Client: The target is a bacterial Imm33-like domain-containing protein: MTQPVLLGASRSIIDGSAEWPIHGLRHRAEGQTSGWYVWSGELSDADDFFQPWHHEHFLEQWPELAHLLDLPPGSRFLVAPGHEDHWEDPALLDV

The starting nanobody, numbered sequentially, is: QVQLVESGGGLVQPRGSLRLSCAASGFTVSDYSMSWYRQAPGKEREMVSTIFRKGDFTNYSDSVKGRFTISRDNAKNTVYLHMNSLKPEDTAVYYCNADDDPKIPWGQGTQVTVSS

Backbone model:
């Protein structure tokens, strides 16, 4: 399998301007997506809030978050330097 | 009904101090990481500080680090923001929020105005 895996990331995550804490949530994987959505600051429902981004590029920019991508679908995380929290939210698995 | 109510804002001179309160009803603040945000006129709402539900670990934006302190009083179901060394740039409406949970609506906020 040589196709890249995608996640959704907010603009500030992609351009490196994000301030802590960083949030994540994971839906079921679909097609080329892992189901991950990662952002900083206020969550928005705007259509362009999340942009598709390769896992490889995310890991290069945010290596300290790499282990969190192993969490299963239905997971949430909130992290800052020196502290991390994650939990399950079953509603993330419902359409 | 789930509600967040911010209070304690006002007009203050530069280098002054204020203490903001965020009273929660309908849910328990200690079950959530709680954040203060602020919104200046014409700008997007930006994160100021977060207190994590686990261990009361705190985080601050670079713009307020060393000047503001977030705390939580579980007995009063209330989150506080102690603001010291205030600057005109801190002028904004301040809001508290719970983990960006859509089931917990934003409050009306409290206005902080630092005279220039």
């Amino acid at each position: 399998m040589t196709q890249p895996v995608l996640l959704g990331a907010s603009r500030s995550i992609i351009d490196g301007s994000a301030e802590w804490p960083i949030h994540g949530l994971r839906h079921r994987a679909e097609g080329q997506t892992s189901g991950w959505y990662v952002w900083s600051g206020e969550l928005s429902d705007a259509d362009d809030f999340f942009q598709p981004w390769h896992h490889e590029h995310f890991l290069e920019q945010w290596p300290e978050l790499a282990h969190l991508l192993d969490l299963p679908p239905g997971s949430r995380f909130l992290v800052a330097p020196g502290h991390e929290d994650h939990w399950e939210d079953p509603a993330l698995l419902d359409v | 009904q789930v509600q967040l109510v911010e209070s304690g804002g006002g007009l203050v001179q530069p280098r002054g101090s204020l203490r903001l309160s965020c009273a929660a009803s309908g849910f328990t603040v200690s079950d959530y990481s709680m954040s203060w945000y602020r919104q200046a006129p014409g700008k997007e709402r930006e994160m100021v500080s977060t207190i994590f539900r686990k261990g009361d670990f705190t985080n601050y934006s670079d713009s307020v680090k060393g000047r503001f302190t977030i705390s939580r009083d579980n007995a009063k179901n209330t989150v506080y923001l102690h603001m010291n060394s205030l600057k005109p740039e801190d002028t904004a409406v301040y809001y508290c929020n719970a983990d960006d949970d859509p089931k917990i609506p934003w409050g009306q906020g409290t206005q902080v105005t630092v005279s220039s």

Where does it sit?

Consultant: Across several target strands and neighboring loops. In the binder's CDR2, F52 rests on target P21, L78, V79, A80 and H83, while R53 and K54 form salt bridges with target D85. Framework R45 pairs with target E42. All structures and effects here are predicted, not measured.

Client: Is R53S+K54N+N59G+D99L bad news for binding?

Consultant: Yes, very bad, as predicted; no reliable pose emerges. It removes both CDR2 charges facing target D85 and the N59 side chain that hydrogen-bonds to target W20's backbone, probably costing several anchors at once.

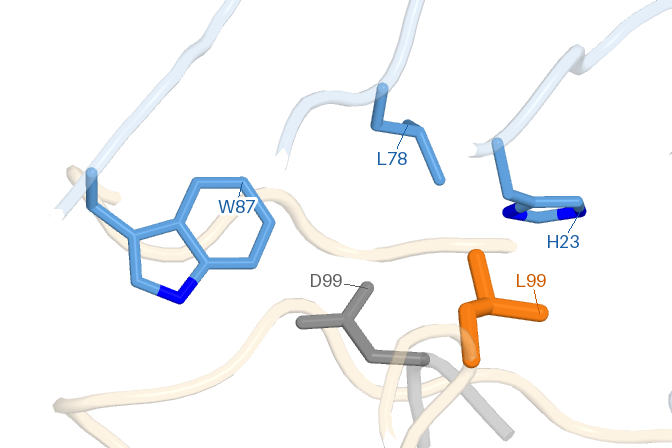
D99L near target H23, L78 and W87, with the old side chain gray, the new orange and target residues blue. In every panel, a dashed line is a polar contact in that particular model; the text goes by what most predictions agree on, which may be fewer bonds.

Client: Is the effect of F52Y+F57Y+D99L+P102R on affinity positive, negative, or null?

Consultant: Strongly negative in the prediction, with no dependable placement. Binder F52 occupies a largely nonpolar patch where an added hydroxyl may fit poorly, though any of these mutations could be responsible.

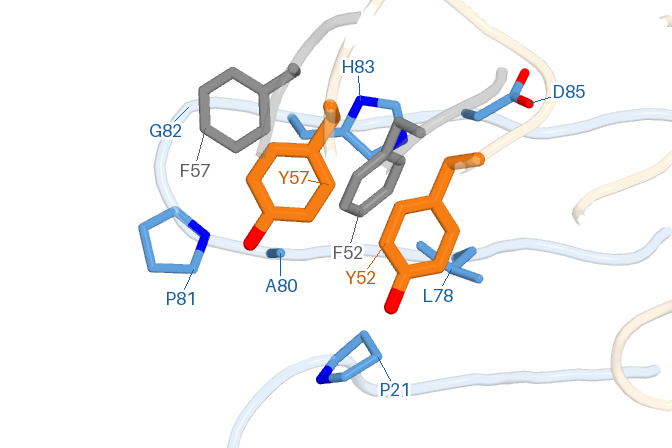
F52Y and F57Y near target P21, L78, A80 and H83.

Client: If we swap in T50I+F52L+R53G+F57L, does the binder hold on differently?

Consultant: Yes, its modelled hold is far weaker and its position uncertain. Leucines may not cover target H83 as the two rings do, and glycine cannot replace R53's contacts with target D85 and W87.

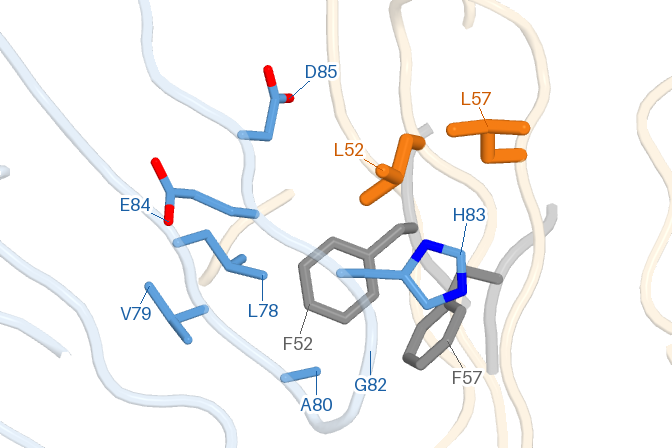
F52L and F57L near target L78, A80 and H83.

Client: Does F52Y+F57Y+D99P+K103R lose affinity?

Consultant: Yes, the predicted loss is large, with no trustworthy pose. In CDR3, D99's backbone hydrogen-bonds to target R76, while K103 has no steady partner. The tyrosine pair recurs, but the cause is unresolved.

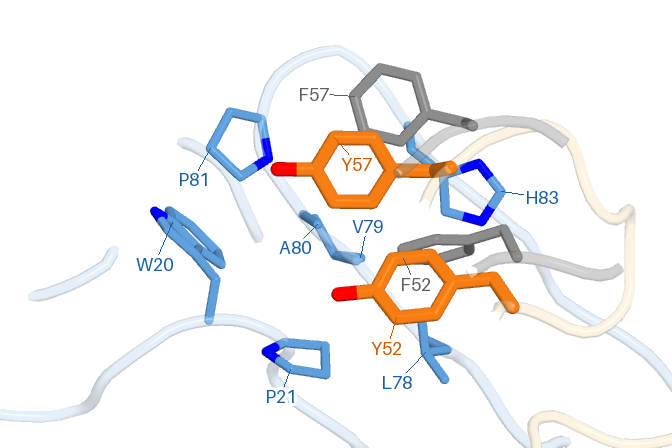
F52Y and F57Y beside target P21, V79 and H83.

Client: If the binder carried S33L+F57K+D99Y+D100E, would binding get stronger?

Consultant: No, it is expected to weaken sharply, and the pose is unsettled. Lysine replaces the ring against target H83, and leucine may crowd CDR1, where S33 only grazes target L78.

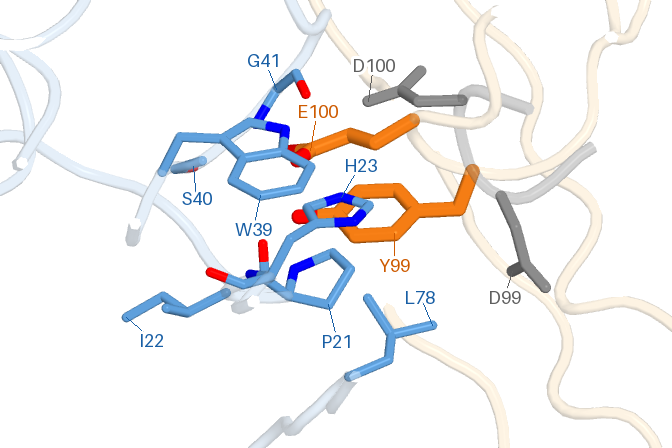
D99Y and D100E, overlaid on the earlier pose, near target H23, W39 and G41.

Client: Tell me whether F52Y+F57W+N59L+D100F gains or loses affinity.

Consultant: It loses much predicted affinity and has no convincing pose. The enlarged CDR2 rings may clash around target H83, and leucine cannot make N59's hydrogen bond to target W20.

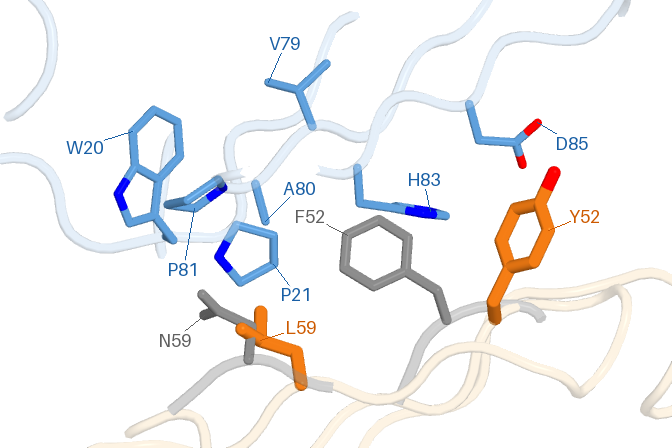
F52Y and N59L near target W20, P21 and A80.

Client: Is S33P+F57Y+P102L+K103R bad news for binding?

Consultant: No, the prediction is good news, and this variant becomes the current lead. P33 nestles against target L78 and W87, and Y57 reaches target A80 as well as H83. L102 meets the target's L43–D45 loop, where proline had no steady contact, while R103 brushes target A91.

The pose shifts: K54 lets go of target H83 and D85, and D100 now lies against target W39 while pairing with R76. Broader packing plausibly helps, but no single mutation can take the credit.

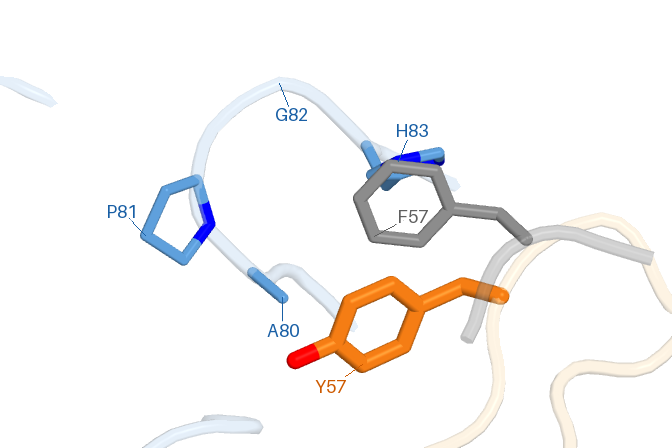
F57Y beside target A80 and H83.

Client: Is the effect of D31R+R53F+D100E+D101E positive, negative, or null?

Consultant: Very negative against the current lead, as computed, with no reliable pose. Phenylalanine cannot keep R53's salt bridge to target D85, and a longer acid at binder position 100 may misalign with target R76.

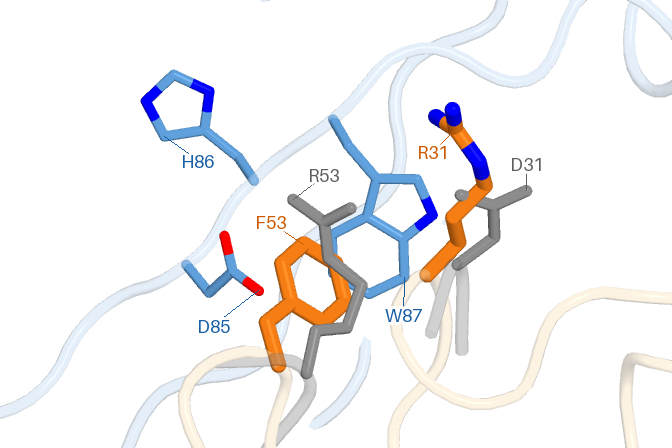
R53F and D31R, overlaid on the earlier pose, near target D85 and W87.

Client: With D100E+L102A, does the binder hold on differently?

Consultant: Yes, it loses much of its predicted hold. Neither position keeps a steady contact, releasing target W39, R76 and L43–D45, and the framework loses target E42. Glutamate retains the charge, suggesting that side-chain length matters at one or both positions.

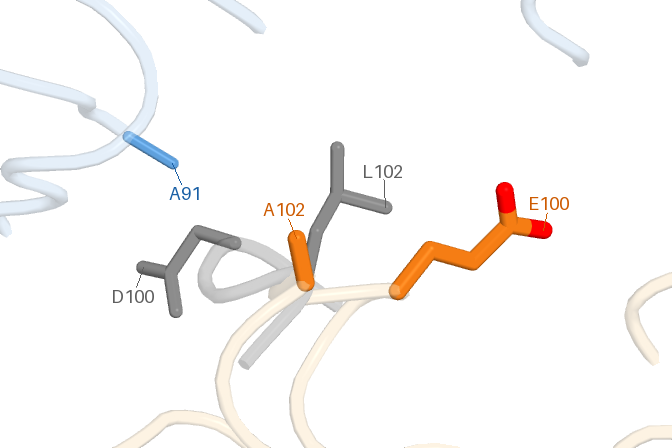
D100E and L102A near target A91, with the old binder overlaid on the new pose.

Client: Does P33A+D56L+D99R+D101V lose affinity?

Consultant: Yes, heavily in the model, which finds no credible placement. Alanine offers target L78 and W87 less surface than proline, and arginine may be too bulky where D99 now touches target H23.

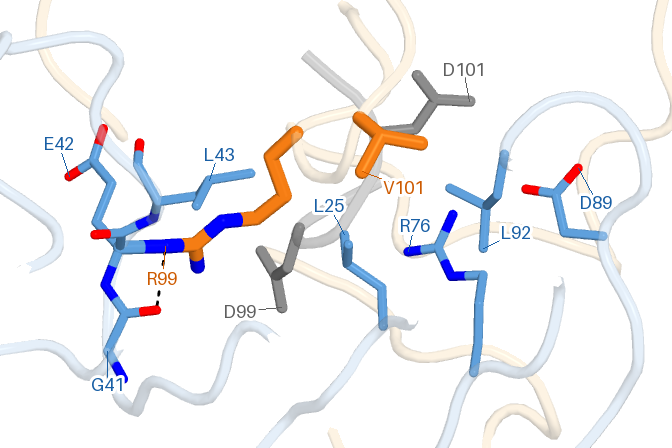
D99R and D101V near target E42, L43, R76 and D89.

Client: Would Y57F+D100N make binding stronger?

Consultant: No, predicted binding weakens. F57 keeps the tyrosine's partners. N100 gains hydrogen bonds to target H23, G41 and L43 but loses the salt bridge to R76, and binder R45 loses its bridge to target E42. The charge pairs may be worth more than the new bonds.

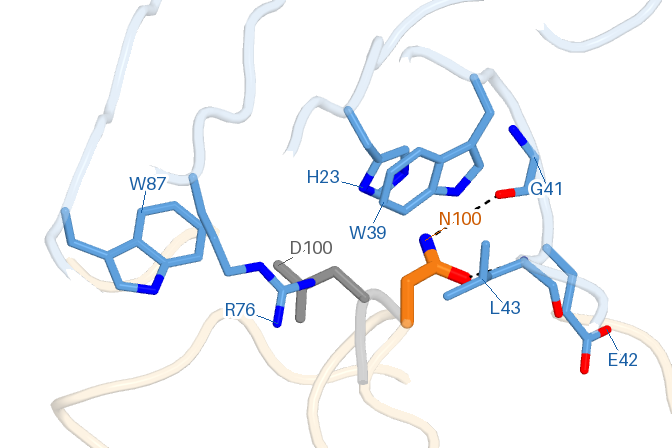
D100N among target H23, W39, L43 and R76.

Client: Tell me whether P33M+D99S gains or loses affinity.

Consultant: It loses predicted affinity. M33 keeps target L78 but trades W87 for H23, while S99 leaves H23 and forms a backbone hydrogen bond with target L43. Framework contacts with target G41 and E42 thin out, perhaps offsetting that bond.

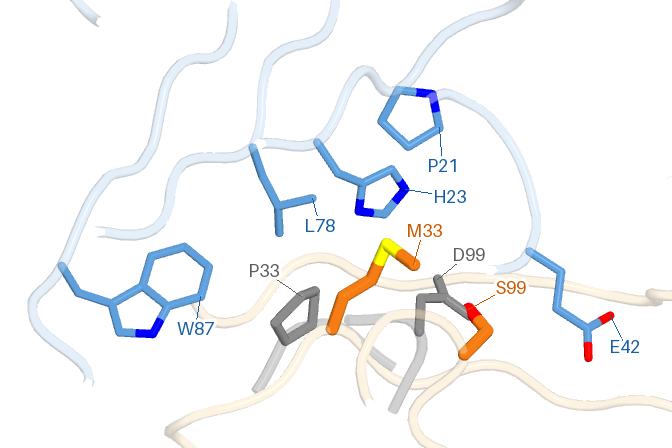
P33M and D99S near target H23, L78 and W87.

Client: Is S30G+D99P bad news for binding?

Consultant: No, it is very good news in the prediction, and this becomes the current lead. Binder position 30 has no steady contact before or after. P99 keeps target H23 and adds the backbone bond to L43, while M47 gains target E42 and Y57 gains P21.

Serine made that bond too, so proline may help by also preserving packing and stiffening CDR3. Glycine could contribute, and D99P fared poorly alongside other mutations earlier, so context seems important.

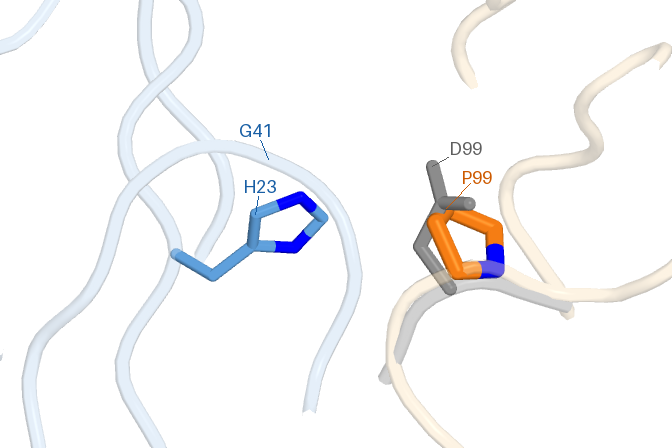
D99P beside target H23 and G41.

Client: Is the effect of Y57W+L102R positive, negative, or null?

Consultant: Strongly negative, as modelled. W57 adds target W20 and R102 forms a salt bridge with target D45, yet P99 loses its bond to target L43 and M47 leaves target G41. Larger side chains may unseat the binder, though the contacts hardly explain so large a drop.

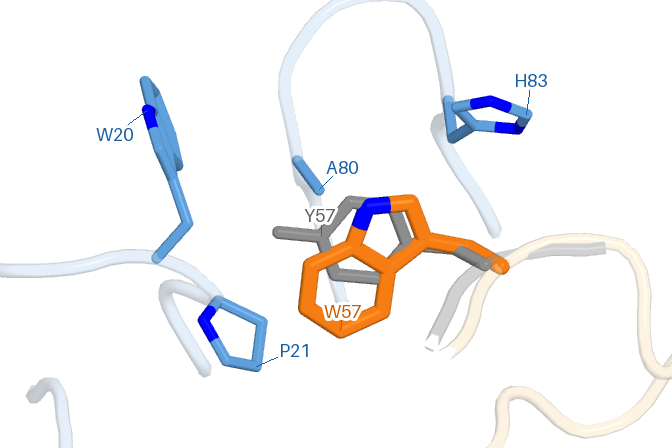
Y57W near target W20, P21, A80 and H83.

Client: With F52Y+L102R, does the binder hold on differently?

Consultant: Yes, its predicted grip is far poorer, with no dependable pose. A hydroxyl is added at the patch around target L78, and a charge replaces leucine against target L43. Both mutations appear only in poor variants, so either could be responsible.

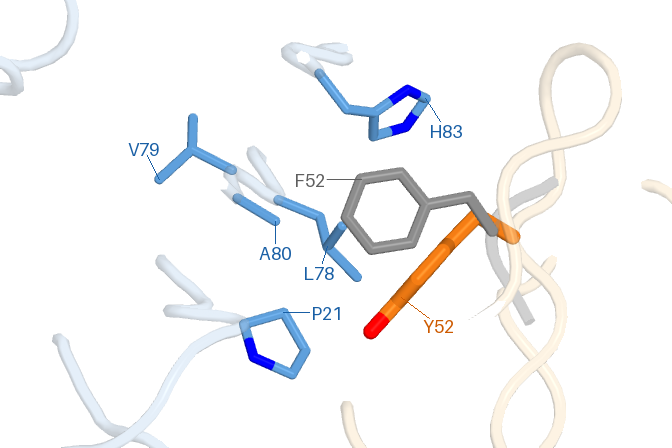
F52Y beside target P21, L78, V79 and H83.

Client: Does P99L+D100T lose affinity?

Consultant: Yes, the computed loss is large. L99 still touches target H23 but drops the L43 bond. T100 keeps its backbone bond to target R76 but loses the salt bridge and the W39 contact. CDR3 probably sits less securely.

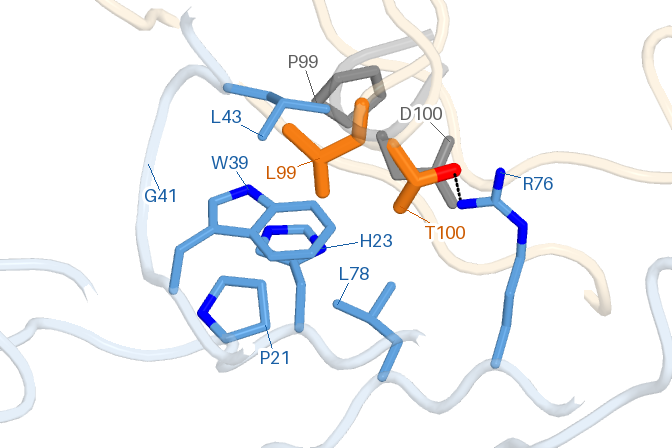
P99L and D100T near target H23, W39, L43 and R76.

Client: Which design comes out best?

Consultant: The one carrying S30G+S33P+F57Y+D99P+P102L+K103R, with a confidently modelled interface and far better predicted binding than the start: QVQLVESGGGLVQPRGSLRLSCAASGFTVGDYPMSWYRQAPGKEREMVSTIFRKGDYTNYSDSVKGRFTISRDNAKNTVYLHMNSLKPEDTAVYYCNAPDDLRIPWGQGTQVTVSS

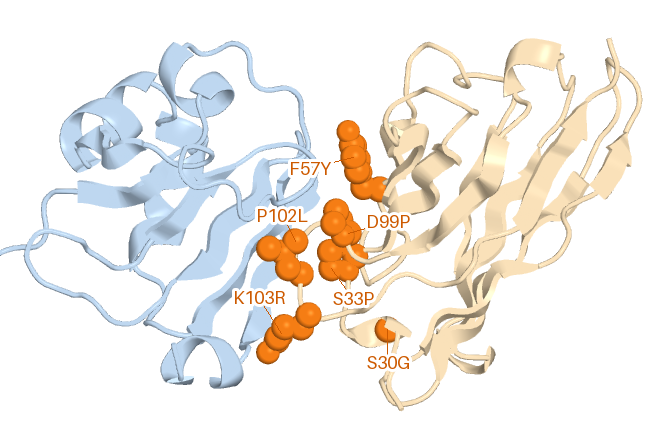
The final complex, with the target pale blue, the binder pale orange and side chains differing from the start as orange spheres.

Client: What does this target want from a binder?

Consultant: The predictions favor closely fitting side chains bordered by charge pairs. Binder F52 and Y57 supply rings for the patch around target P21 and H83. Compact prolines at 33 and 99 meet target L78/W87 and H23 respectively, and L102 covers target L43. Binder D100 offers a short acid to target R76, joined by D101, while R45, R53 and R103 pair with target E42, D85 and D89 respectively.

The predictions disfavor replacing F52, R53 or D100, putting alanine or arginine at 102, and enlarging 57 to tryptophan. Since mutations always come in groups here, each of these preferences is an inference.